User: What chemical problem does this site on the Acidobacteriota PIN domain nuclease pose?

Advisor: Its helices and loops mix hydrophobic side chains with acidic ones and exposed backbone, so a binder must cover greasy patches while satisfying the polar groups between them. Every structure and binding outcome here is computed, not measured.

User: The target sequence is MRFLVDTSVLLWSTAEEHKLNPRAKELLSSQSSELFLSAASAWEIAIKYALGILKLHASPELYIPEVLSAMDIHALGISLVHAIDAGKLPQHHRDPFDRMLVAQANTEQMVLLTADRIFEKYRVEQVFCGK

The starting antibody Fv, numbered sequentially along each chain, is VH: EVQLVQSGPELKKPGASVKVSCKASGYSITLRGMNWVRQAPGQGLEWMGWIRKSGSGPTYADDFKGRFVFSLDTSVSTAYLQISSLKAEDTAVYYCERALFGDNWGQGTLVTVSS VL: DIQVTQSPSSLSASVGDRVTITCITSTDIKIAVNWYQQKPGKVPKLLISGTDNLRPGVPSRFSGSGSGTDFTLTISSLQPEDVATYYCLQYGLYPRTFGQGTKVEIK

The predicted pose of the binder on its target:
Amino acid sequence: MRFLVDTSVLLWSTAEEHKLNPRAKELLSSQSSELFLSAASAWEIAIKYALGILKLHASPELYIPEVLSAMDIHALGISLVHAIDAGKLPQHHRDPFDRMLVAQANTEQMVLLTADRIFEKYRVEQVFCGK
Amino acid sequence: EVQLVQSGPELKKPGASVKVSCKASGYSITLRGMNWVRQAPGQGLEWMGWIRKSGSGPTYADDFKGRFVFSLDTSVSTAYLQISSLKAEDTAVYYCERALFGDNWGQGTLVTVSS
Amino acid sequence: DIQVTQSPSSLSASVGDRVTITCITSTDIKIAVNWYQQKPGKVPKLLISGTDNLRPGVPSRFSGSGSGTDFTLTISSLQPEDVATYYCLQYGLYPRTFGQGTKVEIK
């Protein structure tokens, strides 16, 4: 099954694993899971790191490729279709990164792994990974 | 807290096999990979390779392709290093080390190969 | 395979001296270098990740710098407890490669 990992779930899986519920740990660890990280999440990480609000073991240009390699996660680029579809989504909140993830998950037929219940307001297949 | 506890020292003869274990606690052994590092007596550190969750399989450095096999047993949260056809030059301390930035090491397992 | 040359192989310095250890790679690895300390009979300890990120609990006299192919570990004021062998590890390319080590002693 193909999963799109949101930013918080990725960060928790590398530094704060205790925040993940048992289902999330199972899906992230499973051999049958094909995991993806959006370029939107990479951009969000880079922004937060540059602002000094996100502490990492290394700067994002090293951190992100190392995490993808260590956890066997595939990078997912942003297409024009993703961007256009994201723009059509209802603005249940102001976070454009979250709307991009919804659009990409739907277009790419992926299940979103998320720690944020705001995604329940969108029509997207998802698994809640928090507590 | 993350802990990596390795099996005890081994004394073997040339041609035998050995299986070193590395039991992990405090994290999911399949979320991150496991590196293996060798240190021969009086020598430096040598990266042998690593193993991740099974979709990718193990990766070996060139000098360790063949007789060295990494495996994971998720049911007991343990990584293994198996060395077959042991040679005297395999005498070393073998470390497991949690993947991603190398911040947790096992205590090391001394394998001694002598006639 | 990538070559990693660490220098010097050994050094002897007085308490309080500034010590520099260099690690040169045959290929541009950007910032993918870690530095480890190994005291006699002990397991290696990560001091610095990603060239210059000082790990929690490591004294501030340790620092790292560099990029591309040239990397440096600096001990600003050598202390008796710093007697150890120091290793760089490049992980910008596979296979990951340690330098051969630098043994640091007190005069």

What does light-chain N53Y do?

Advisor: Predicted binding is reduced. Tyrosine lies against target H57 just as asparagine does, so the contacts leave the loss unexplained. The parent sequence stays.

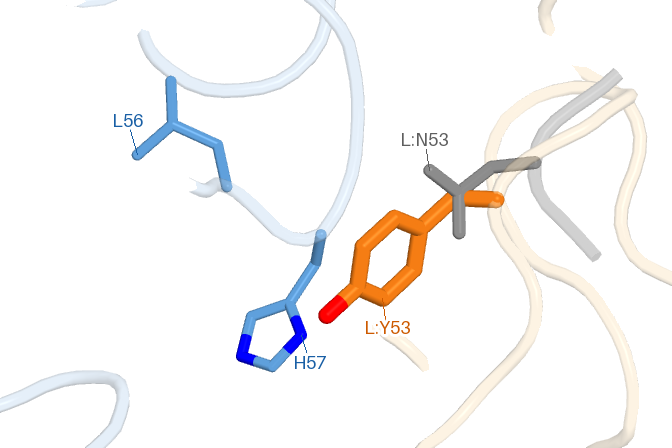
Light-chain N53Y near target L56 and H57, with the old side chain gray, the new one orange and target residues blue. The close-ups each come from a single predicted structure, whose polar contacts are dashed; a bond that most other predictions lack is treated as absent in the text.

User: And heavy-chain T30G, in CDR-H1?

Advisor: This mutant comes out ahead in the prediction and becomes the parent sequence. Threonine's hydrogen bond to target S29 goes, but heavy-chain S28 gains one to target E17. Removing the side chain may let the loop settle more favorably.

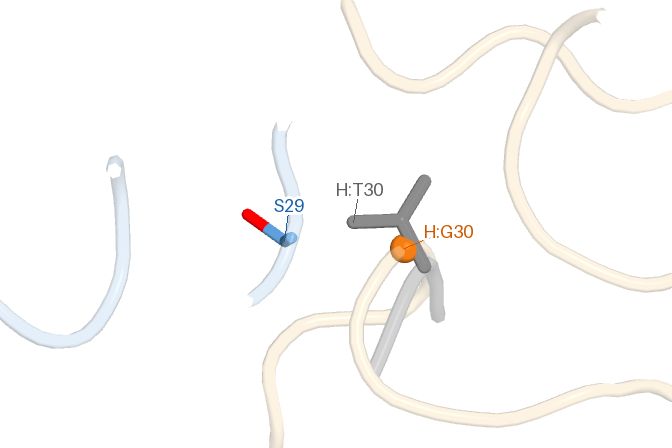
Heavy-chain T30G beside target S29.

User: What about heavy-chain G33A with K53R?

Advisor: Predicted binding is improved, and both carry forward. Alanine keeps glycine's backbone hydrogen bond to target A70 and adds nonpolar contact there. Lysine rests against target S29 and D72, whereas arginine hydrogen-bonds to the backbone of S30, S33 and D72. Its branched donor group suits exposed carbonyls, though either mutation could be responsible.

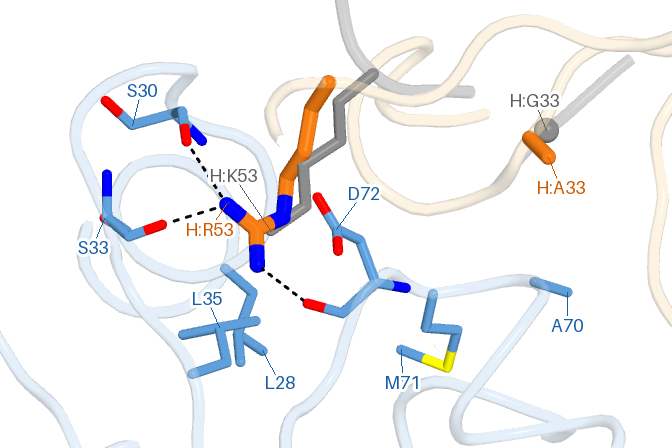
Heavy-chain K53R and G33A among target S30, S33, A70 and D72.

User: How do heavy-chain S28T, L31I, R32A and D103E fare?

Advisor: They come out ahead in the prediction, and all join the parent sequence. Threonine keeps the bonds to target E17 and adds contact with K25. Isoleucine trades target S13 and M71 for S29, and glutamate, longer than aspartate, reaches target H57. Alanine gives up a bond to the target T14 backbone, which heavy-chain R98 now supplies. Individual contributions cannot be separated.

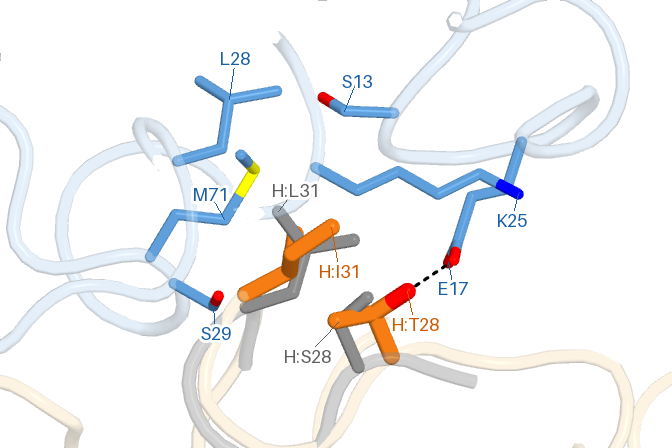
Heavy-chain L31I and S28T near target E17, K25, L28 and S29.

User: And heavy-chain G55T with E103H?

Advisor: Predicted binding is essentially unchanged, so the parent sequence stands. Position 55 stays off the target, and histidine loses glutamate's bond to target H57. That bond may be dispensable, or offset by added contacts from heavy-chain L100 and F101.

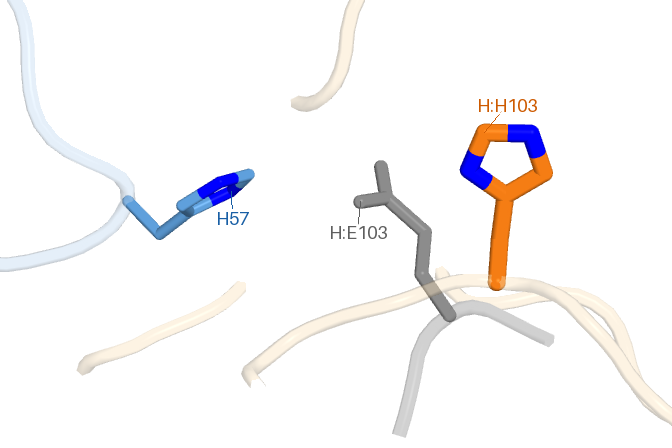
Heavy-chain E103H near target H57.

User: What of heavy-chain I31M, S54G and E103A with light-chain Y91L?

Advisor: The mutant falls behind in the prediction. Methionine touches more of the target, but glycine loses the hydrogen bond to target D72, alanine the one to H57, and leucine the tyrosine's contact with L62 and E66. Those losses plausibly outweigh the gain.

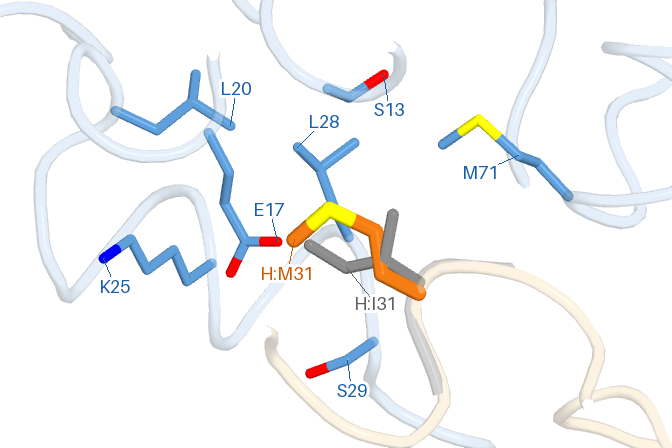
Heavy-chain I31M among target S13, E17, K25, L28 and M71.

User: What does heavy-chain G30K do alone?

Advisor: Predicted binding is sharply reduced. Lysine presses against target S29, which glycine only grazes, while heavy-chain R98 and light-chain N53 lose bonds to the target backbone. A side chain here may shift how the whole antibody sits.

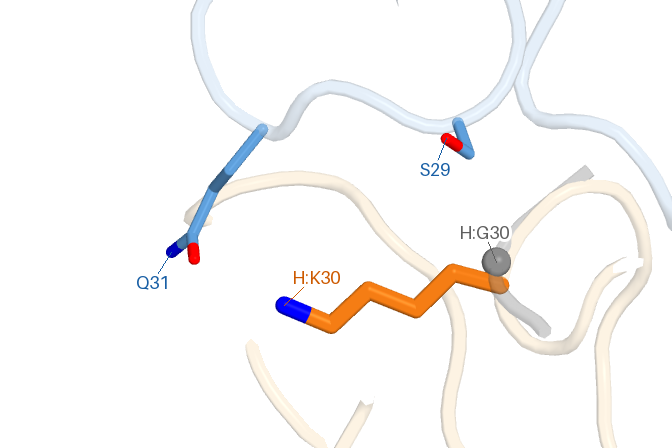
Heavy-chain G30K near target S29 and Q31.

User: And heavy-chain R52K and R53W with light-chain R55S and Y91R?

Advisor: These come out far behind in the prediction. Lysine preserves the salt bridge to target D72, and the new light-chain arginine forms one with E66 but leaves L62. Serine loses target H57. Tryptophan bonds to target S29 and Q31 but abandons arginine's backbone network, a likely cost.

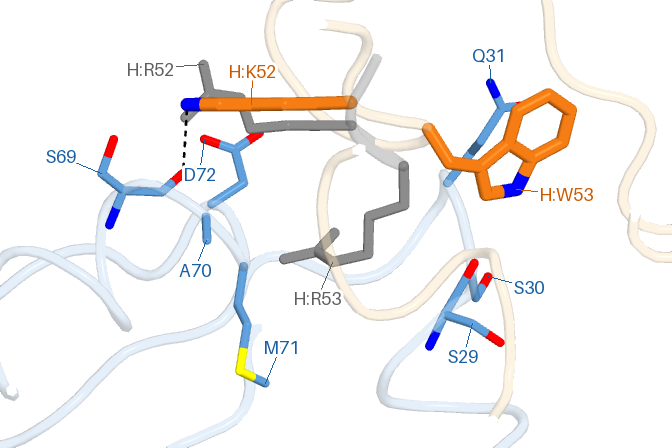
Heavy-chain R53W and R52K near target S29, Q31, S69 and D72.

User: How about heavy-chain G30S, R52I and S54N with light-chain G50D?

Advisor: The prediction shows a large drop in binding. Serine bonds to the target S29 backbone, and aspartate meets A58 and L62. However, isoleucine loses the S69 backbone bond and the D72 salt bridge, and asparagine also releases D72. Depriving that target carboxylate of partners probably contributes.

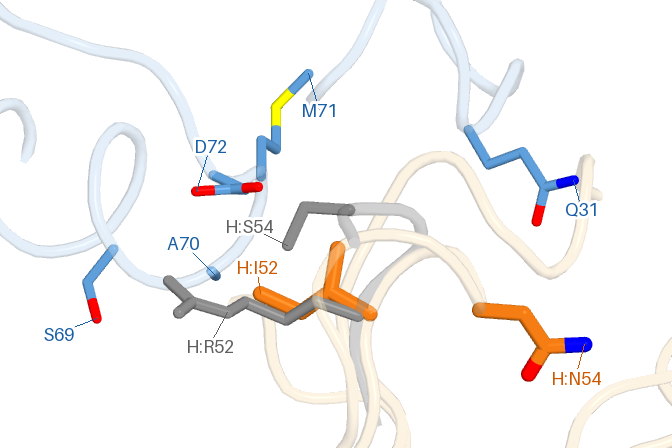
Heavy-chain R52I and S54N near target Q31, S69 and D72.

User: What happens with heavy-chain I31Y, R53V, G55N and F101Y?

Advisor: Predicted binding is greatly reduced. Y31 adds target S13 and M71, Y101 stays against H57 and Y63, and N55 only skims the surface. Valine has no side-chain donor to replace arginine's bonds to the target backbone, making it a suspect.

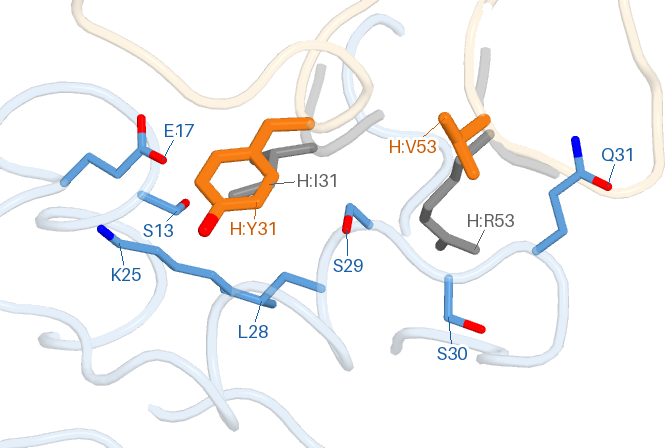
Heavy-chain I31Y and R53V near target S13, E17, L28, S29 and S30.

User: And heavy-chain I31V and L100Y with light-chain G50S and R55G?

Advisor: This mutant trails far behind in the prediction. The shorter valine loses target E17 and glycine loses H57, while tyrosine adds M71 and serine meets A58. The contacts single out no culprit.

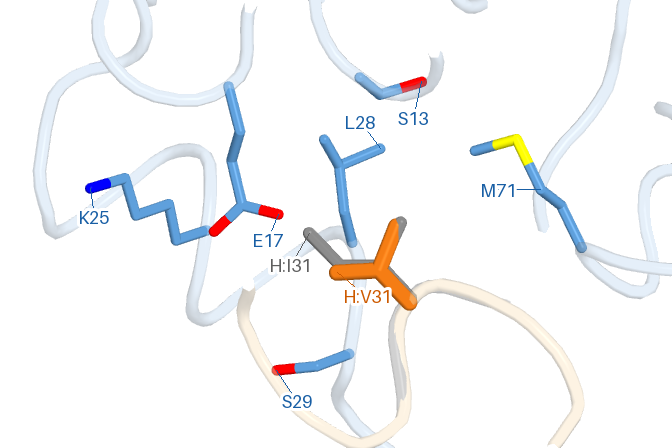
Heavy-chain I31V near target E17, L28 and S29.

User: What about heavy-chain G30L with light-chain G50L?

Advisor: Predicted binding falls steeply. The heavy-chain leucine meets target S29 and Q31, and the light-chain one A58 and L62, where the glycines make only glancing contact. Heavy-chain A33 loses its snug fit with target A70, suggesting that the bulk displaces existing contacts.

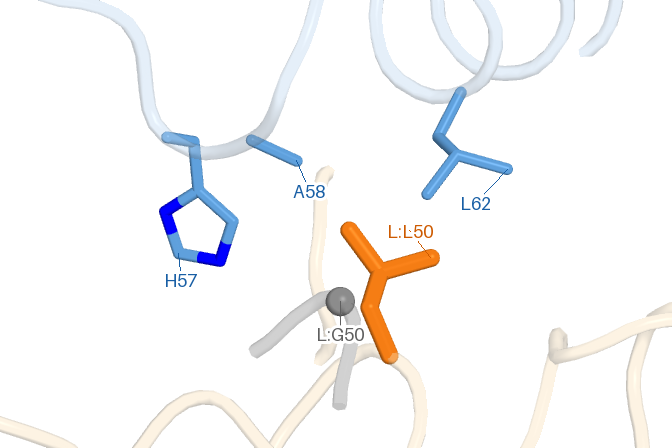
Light-chain G50L near target H57, A58 and L62.

User: And heavy-chain L100N with light-chain G50E?

Advisor: The pair comes out behind in the prediction. Asparagine loses leucine's close contact with target T14 and V67. Glutamate hydrogen-bonds to target S59, but placing a charge against nonpolar A58 and L62 may cost more than that earns.

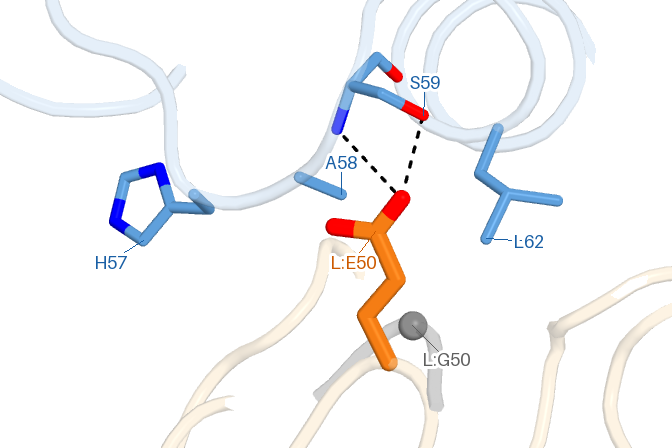
Light-chain G50E near target A58, S59 and L62.

User: What does light-chain R55T do?

Advisor: Predicted binding holds about level, and the parent sequence is kept. Threonine loses arginine's hold on target H57, while light-chain N53 switches its backbone bond from target L56 to H57. This arginine appears dispensable.

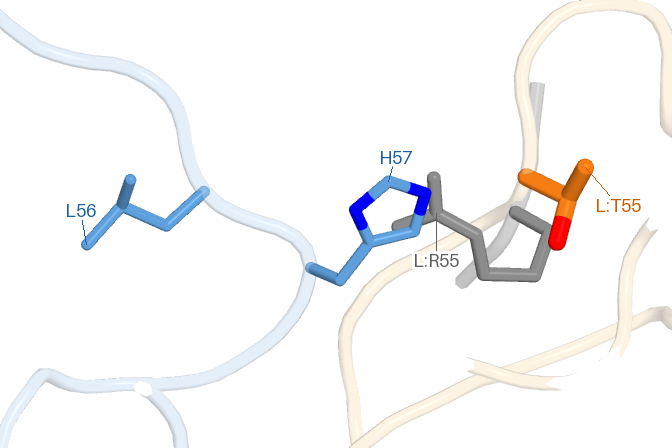
Light-chain R55T near target L56 and H57.

User: And heavy-chain G26A with L100N?

Advisor: Predicted binding hardly moves, so neither is adopted. Alanine loses a faint contact with target E17, and asparagine only brushes T14 and V67. Since L100N is tolerated here, light-chain G50E is the likelier cause of the earlier loss.

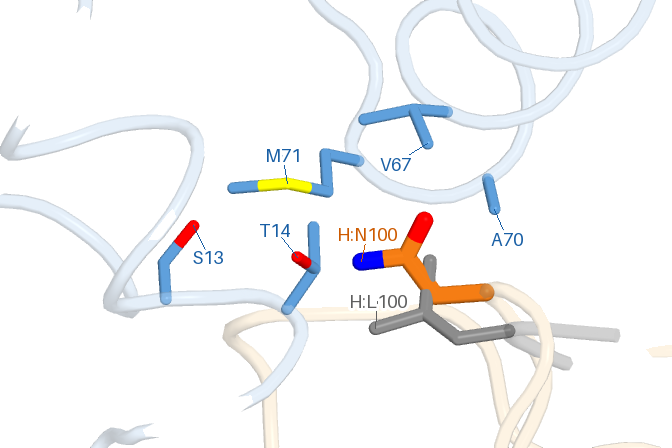
Heavy-chain L100N near target T14, V67, A70 and M71.

User: Which design is best overall?

Advisor: The one with heavy-chain S28T, T30G, L31I, R32A, G33A, K53R and D103E comes out far ahead of the start, with a confidently predicted interface.

Its sequence is VH: EVQLVQSGPELKKPGASVKVSCKASGYTIGIAAMNWVRQAPGQGLEWMGWIRRSGSGPTYADDFKGRFVFSLDTSVSTAYLQISSLKAEDTAVYYCERALFGENWGQGTLVTVSS VL: DIQVTQSPSSLSASVGDRVTITCITSTDIKIAVNWYQQKPGKVPKLLISGTDNLRPGVPSRFSGSGSGTDFTLTISSLQPEDVATYYCLQYGLYPRTFGQGTKVEIK

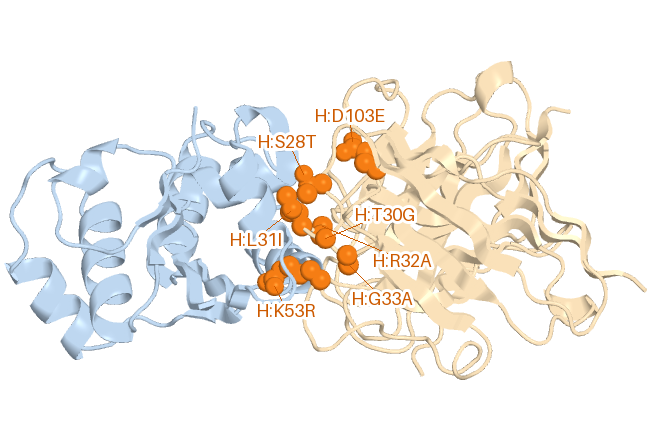
The final complex, with the target pale blue, the binder pale orange and changed side chains as orange spheres.

User: So what does this target want?

Advisor: The predictions favor hydrogen-bond donors around target D72 and the nearby backbone: heavy-chain R52, R53 and S54. Heavy-chain T28 bonds to target E17, I31 covers L28, and a small A33 fits against A70. Aromatic heavy-chain F101 and light-chain Y91 lie along the helix bearing target L62, Y63 and E66, with light-chain R96 balancing E66's charge. These roles are inferred mostly from contacts and combined mutations.

Heavy-chain 100 and 103 and light-chain 55 look more forgiving. The clearest preference is glycine at heavy-chain 30, and light-chain 50 probably favors it too. The predictions argue against filling those spaces, putting tyrosine at light-chain 53, or trading away the donors around target D72 for extra surface contact.